A tryptophan on a short helix marked the site studied here, alongside a loop and a leucine-bearing sheet. The target was a DUF3253 domain-containing protein from Burkholderiales, and the binder was a helical minibinder of 94 residues. All structures and outcomes were computed, and none rests on a binding measurement.

Target sequence: MRADDRREIEAIATAILGHLQTYPLAADSAAGVAQWWLGPPHDGASLHQVEQALEVLVARGVLRRLRLSDGGILYSQVLPTQQ

Starting binder: SEEERRRRFLKAAHILFSALRAALIETGEYDPDVGEIREDEDPEAVFEKLEKALRKLGSEEFADRIEEIRKIEDEEELLEEIVEFVEDVLDALR

Computed backbone of the complex, before any changes:
């Protein structure tokens, strides 16, 4: 991934985190995130860019994948679980 | 505008529904037949989906509030009540 592409993916990831600061329990598919979680200037992000940003956040342990019985995937925030 | 109010309503409803869906998945209660909230969804269908999800979670008091909210005829008041309701439910889910 080129540096300019990485910067855009990081910017989208930051916007996703902003949505989760307001709505910590939000969960959605990549398409849902693209449609409902992002405002300007990221409301034009492609589904592929949003998927990349979500996977970055999964790799960092911020998000996890929730697997639906029909095979679909939702992304949600990994919330602190107290001992 | 009327279209802008509709979008704000659908966004608020979707935010709540996504949180309810995640909660149902965590409890093992989620059924994909609960469905999705579509971009062009009729408000009455949206309220039914939210109410169904809330009752499935055992949140009967919140589900009953949906019945009162859907009776509101003034569209701006309805939108304000939905936004406040979403915040109340999300706070309770924490």
């Amino acid at each position: 991934m080129r540096a300019d592409d990485r910067r855009e993916i990081e910017a989208i990831a930051t916007a996703i985190l902003g949505h989760l600061q307001t709505y910590p329990l939000a969960a959605d598919s990549a398409a849902g995130v693209a449609q409902w979680w992002l405002g300007p200037p990221h409301d034009g992000a492609s589904l592929h860019q949003v998927e990349q940003a979500l996977e970055v956040l999964v790799a960092r342990g911020v998000l996890r994948r929730l697997r639906l019985s029909d095979g679909g995937i939702l992304y949600s925030q990994v919330l602190p679980t107290q001992q | 505008s009327e279209e802008e109010r509709r979008r704000r309503f659908l966004k608020a409803a979707h935010i709540l529904f996504s949180a309810l869906r995640a909660a149902l998945i965590e409890t093992g209660e989620y059924d994909p037949d609960v469905g999705e909230i579509r971009e062009d969804e009729d408000p009455e269908a949206v309220f039914e989906k939210l109410e169904k999800a809330l009752r499935k979670l055992g949140s009967e008091e919140f589900a009953d509030r949906i019945e009162e909210i859907r009776k509101i005829e003034d569209e701006e008041e309805l939108l304000e009540e939905i936004v406040e309701f979403v915040e109340d439910v999300l706070d309770a889910l924490r």

Each variant carried substitutions in the binder and was compared with the template, the best design up to that point.

## Variant 1: L10S and E26S

In the binder's first helix, L10 packed against target W36 and E26 formed a salt bridge with target R64. With serine at both positions, the design was predicted to bind more weakly. No reliable pose emerged. Serine offers neither leucine's nonpolar bulk nor glutamate's charge, so either loss could have mattered.

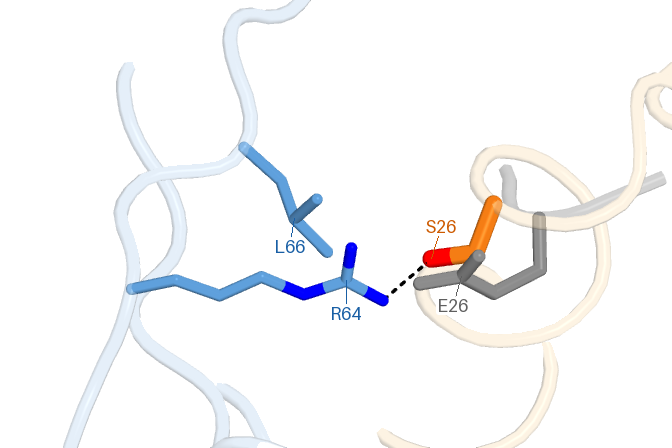
E26S near target R64 and L66, with the old side chain gray, the new one orange and target residues blue. In every panel, a dashed line is a polar contact in that particular model; the discussion ignores those that don't recur across predictions.

## Variant 2: S18A and E26Q

Binder S18, also in the first helix, hydrogen-bonded to the backbone of target A27, while E26 paired with target R64. This variant was predicted to bind more weakly, and its placement was uncertain. Both substitutions roughly preserved size, which suggested that the hydroxyl, the charge or both were important.

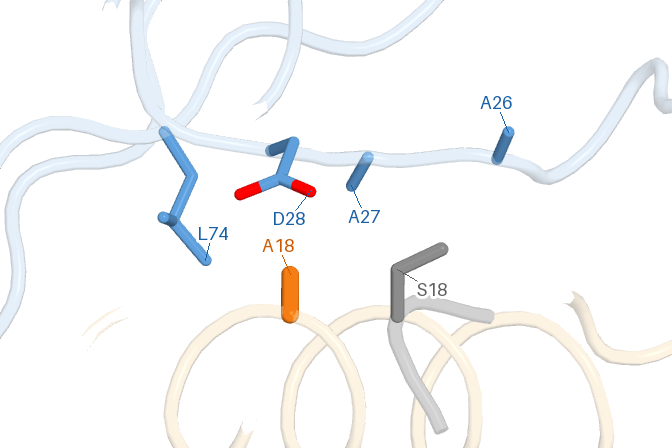
S18A beside target A26, A27, D28 and L74.

## Variant 3: L10V and E26L

Nonpolar side chains replaced binder L10, which lay against target W36, and E26, the partner of target R64. Weaker binding was predicted, with no dependable arrangement of the chains. Valine may have fallen short of the tryptophan, and leucine cannot balance an arginine's charge.

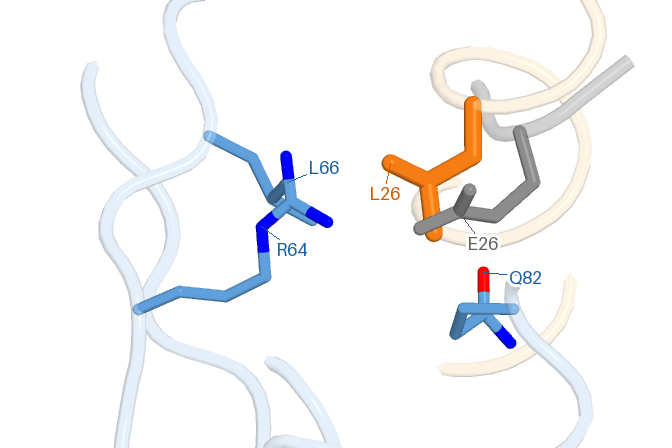
E26L with target R64, L66 and Q82.

## Variant 4: P32E and L93M

Binder P32, in a loop, grazed target S69, and L93 in the fourth helix packed against target L25. Predicted binding was essentially unchanged, and the template was kept. The new glutamate found no steady partner, while methionine maintained the contact with target L25, apparently an adequate nonpolar stand-in.

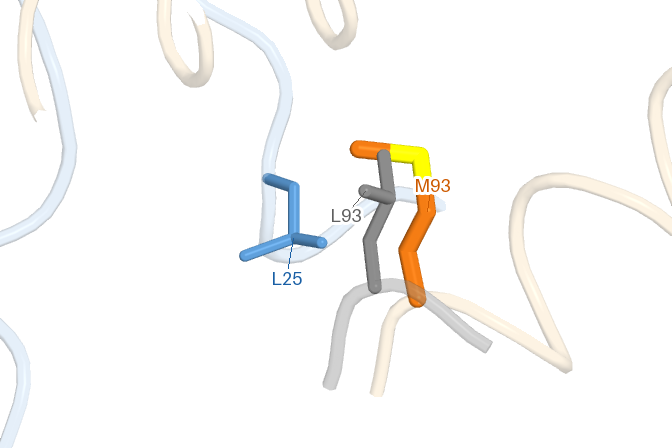
L93M next to target L25.

## Variant 5: I15M and R21T

In the first helix, binder I15 packed against target Y23, while R21 formed a salt bridge with target D28 and lay against target L74. The variant was predicted to bind about as tightly as the template and was not adopted. Methionine reached target H19 as well as Y23, whereas threonine lost the salt bridge and only brushed target L74. Either a gain offset a loss, or neither mattered much.

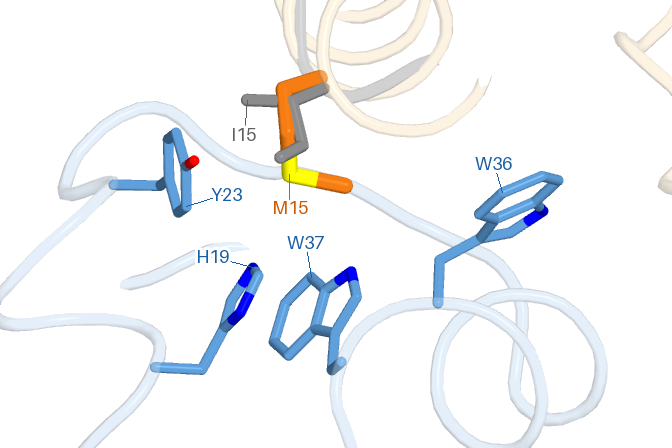
I15M among target H19, Y23, W36 and W37.

## Variant 6: E26W and Y30D

These substitutions replaced binder E26, paired with target R64, and the loop residue Y30, which rested on target L68. The design was predicted to bind more weakly and could not be placed with confidence. Tryptophan removed the charge facing the arginine, and aspartate was probably a poor neighbor for a leucine.

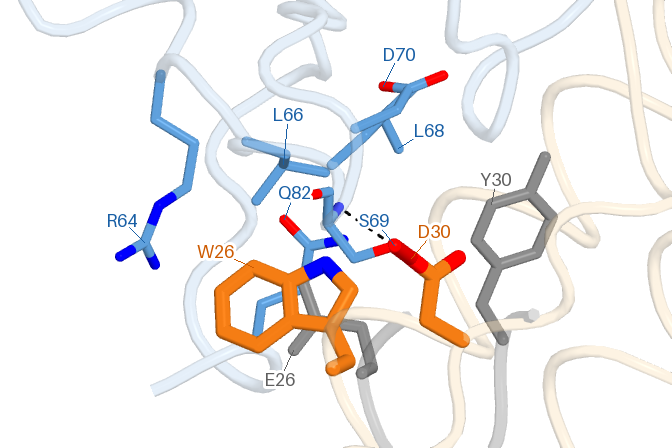
E26W and Y30D with target R64, L66, L68, S69, D70 and Q82.

## Variant 7: S18Y and E39T

Binder S18 hydrogen-bonded to the backbone of target A27, and the loop residue E39 to target Q35. The pair of substitutions weakened predicted binding and left the pose unresolved. Tyrosine may have been too large to sit so near the target backbone, although the threonine could also have contributed.

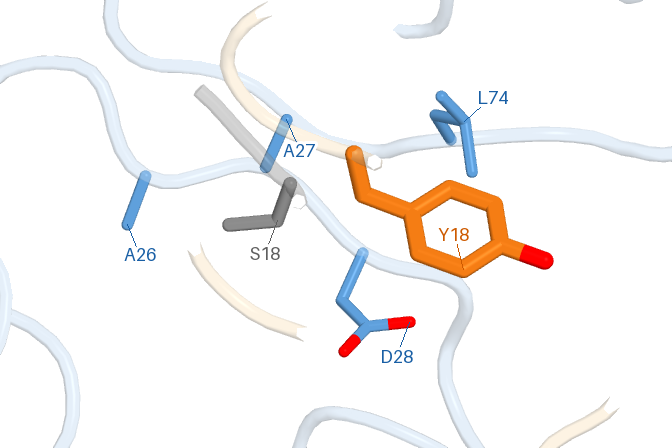
S18Y beside target A26, A27, D28 and L74.

## Variant 8: A22Q and E39D

Binder A22, in the first helix, lightly touched target L25, A27 and L66, while E39 hydrogen-bonded to target Q35. This variant was expected to bind more weakly, and no convincing complex formed. Glutamine plausibly crowded a tight, nonpolar spot; the effect of the shorter aspartate could not be separated.

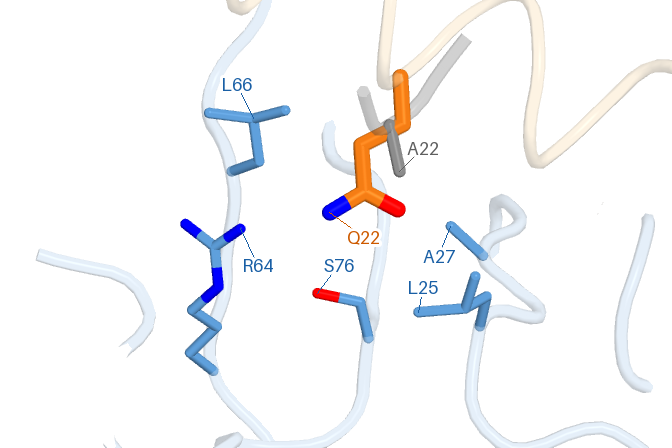
A22Q among target L25, A27, R64, L66 and S76.

## Variant 9: E26A and L93K

Binder E26 supplied the salt bridge to target R64, and L93 covered target L25. Their replacement gave weaker predicted binding and an ill-defined pose. Alanine could not form the bridge, and the charged lysine probably suited the target leucine less well than methionine had.

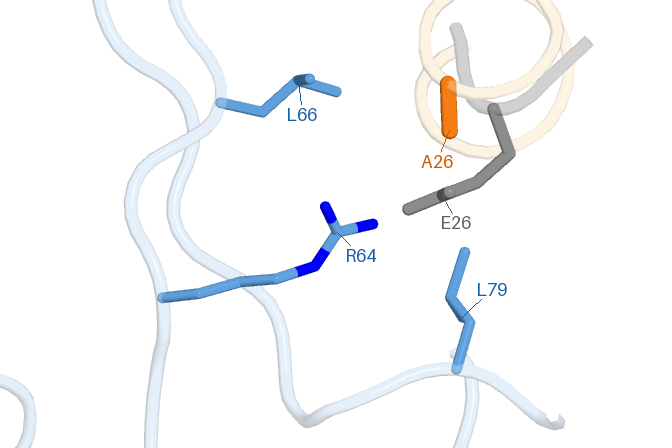
E26A near target R64, L66 and L79.

## Variant 10: R21I and L90V

Binder R21 contacted target D28 and L74, and L90 in the fourth helix skimmed target Y23 and L25. The variant was predicted to bind more weakly, without a trustworthy pose. Because variant 5 had tolerated losing the arginine, the missing salt bridge was an incomplete explanation. Isoleucine's shape or valine's shorter reach may have contributed.

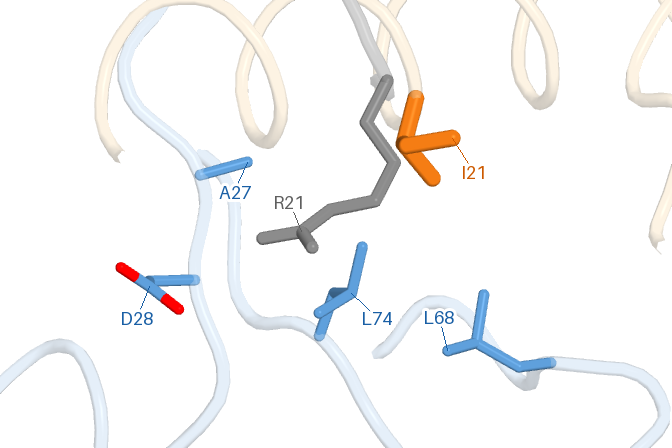
R21I with target A27, D28, L68 and L74.

## Variant 11: A22G and E39P

Binder A22 made glancing contact with target L25, A27 and L66, and E39 hydrogen-bonded to target Q35. This design was predicted to bind far more tightly and became the template.

Glycine still brushed target L25 and A27, and proline packed against target Q35. Binder S18 gained packing on target A26, a backbone-to-backbone hydrogen bond with target A27 and a hydrogen bond to target D28, while binder R21 lost its packing on target L74. Removing a methyl group may have let the helix settle closer to the target loop, and proline may have stiffened the binder's own loop. Neither substitution was tested alone.

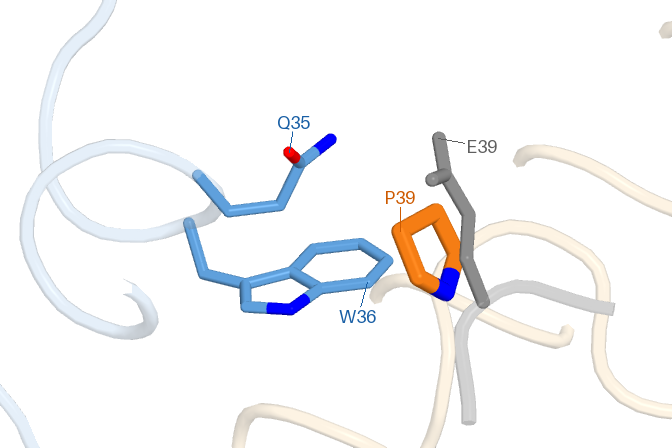
E39P beside target Q35 and W36.

## Variant 12: I25F and R38K

In the new template, binder I25 in the first helix packed against target L66, and the loop residue R38 just reached target W36. The variant was predicted to bind more weakly.

Phenylalanine still met target L66, but lysine made no lasting contact. Binder H14 and R21 gained packing on target D28 and L74, respectively, while binder E36 lost its hydrogen bond to target S29. The larger ring may have shifted the binder, although these mixed changes gave no clear cause.

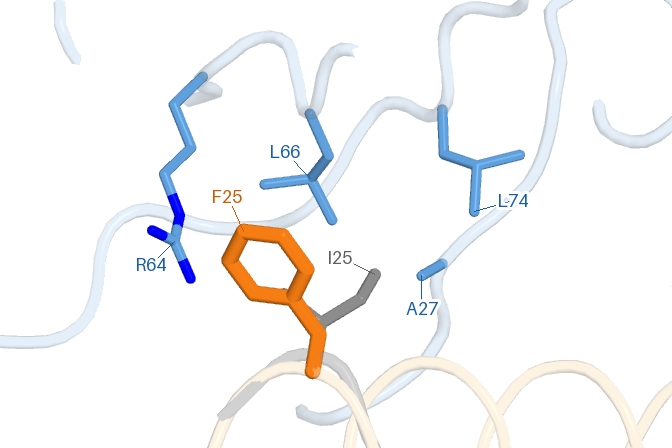
I25F with target A27, R64, L66 and L74.

## Variant 13: R21Q and E26K

Binder R21 hydrogen-bonded to the backbone of target A27 and formed a salt bridge with target D28, while E26 paired with target R64. Much weaker binding was predicted.

Glutamine kept the backbone hydrogen bond, but both salt bridges disappeared, as did the bond from binder S18 to target D28. Lysine had no steady partner and was probably repelled by the target arginine.

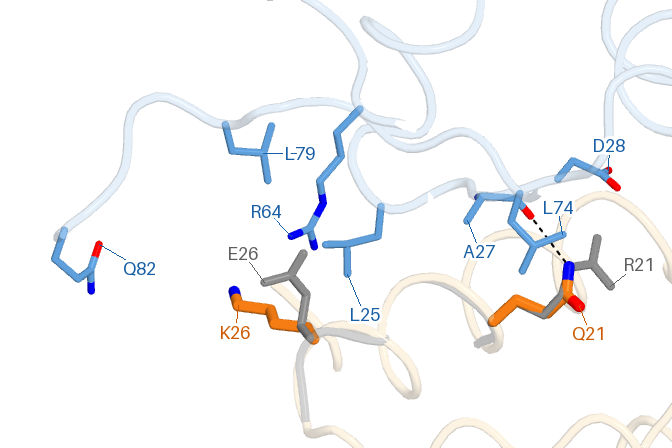
R21Q and E26K with target L25, A27, D28, R64, L74, L79 and Q82.

## Variant 14: H14E and E36K

Binder H14, in the first helix, packed against target W36, and binder E36, in a loop, hydrogen-bonded to target S29. The design was predicted to bind far more weakly, and its position was left in doubt. Glutamate put a negative charge near target D28, and lysine could not accept a hydrogen bond from the serine; either might have been costly.

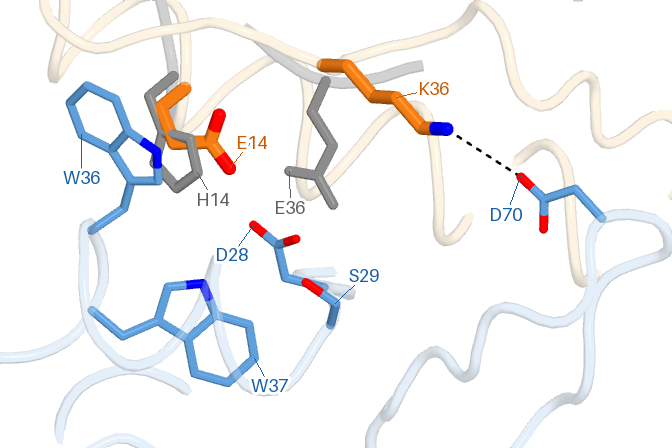
H14E and E36K with target D28, S29, W36, W37 and D70.

## Variant 15: K11P and I25Y

Binder K11 hydrogen-bonded to the backbone of target W36, and I25 lay against target L66. Predicted binding became much weaker, with no credible pose. Proline probably distorted the first helix besides removing that bond, and tyrosine, like phenylalanine, may have been too bulky.

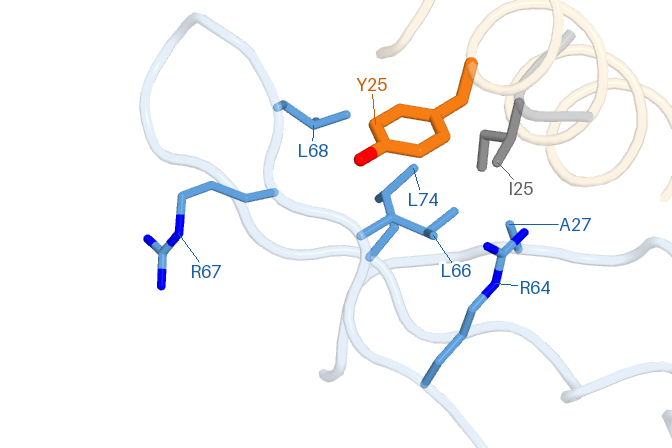
I25Y among target A27, R64, L66, R67, L68 and L74.

## Variant 16: H14N and I25L

Binder H14 rested on target W36, and I25 on target L66. This variant was predicted to bind more tightly and replaced the template.

Asparagine kept the packing on target W36 and added a hydrogen bond to it. Leucine reached target L74 as well as L66, and binder R21 regained its contact with target L74. A neutral amide and a differently branched aliphatic side chain both appeared to fit, but their contributions were not separated.

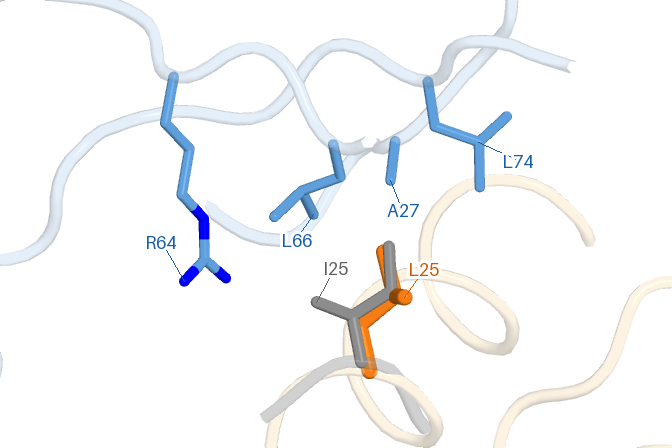
I25L with target A27, R64, L66 and L74.

## What the predictions favored

The best design was variant 16, carrying H14N, A22G, I25L and E39P. It was predicted to bind far more tightly than the starting binder, with a confidently modelled interface.

Final binder: SEEERRRRFLKAANILFSALRGALLETGEYDPDVGEIRPDEDPEAVFEKLEKALRKLGSEEFADRIEEIRKIEDEEELLEEIVEFVEDVLDALR

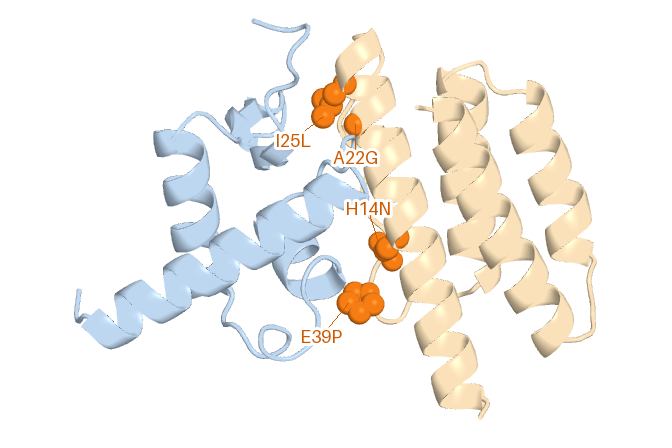
The final complex, with the target pale blue, the binder pale orange and side chains that differ from the start as orange spheres.

The predictions favored small binder residues along the target loop: serine at position 18, bonding to target A27 and D28, and glycine at 22. Around target W36 and Q35, the best design placed leucine at 10, asparagine at 14 and proline at 39. Its nonpolar contacts ran from binder L25 and Y30 to target L66, L68 and L74, and from binder I15, L90 and L93 to target Y23 and L25. Methionine appeared tolerable at binder positions 15 and 93.

Glutamate at binder position 26, facing target R64, was the most consistent preference, since every variant lacking it was predicted to bind more weakly. Evidence for binder R21 opposite target D28 was less firm. The predictions argued against bulk at binder positions 18 and 22, aromatic rings at 25, proline at 11, negative charge at 14 or 30, and lysine at 26, 36 or 93. Because all substitutions came in pairs, each preference remained an inference.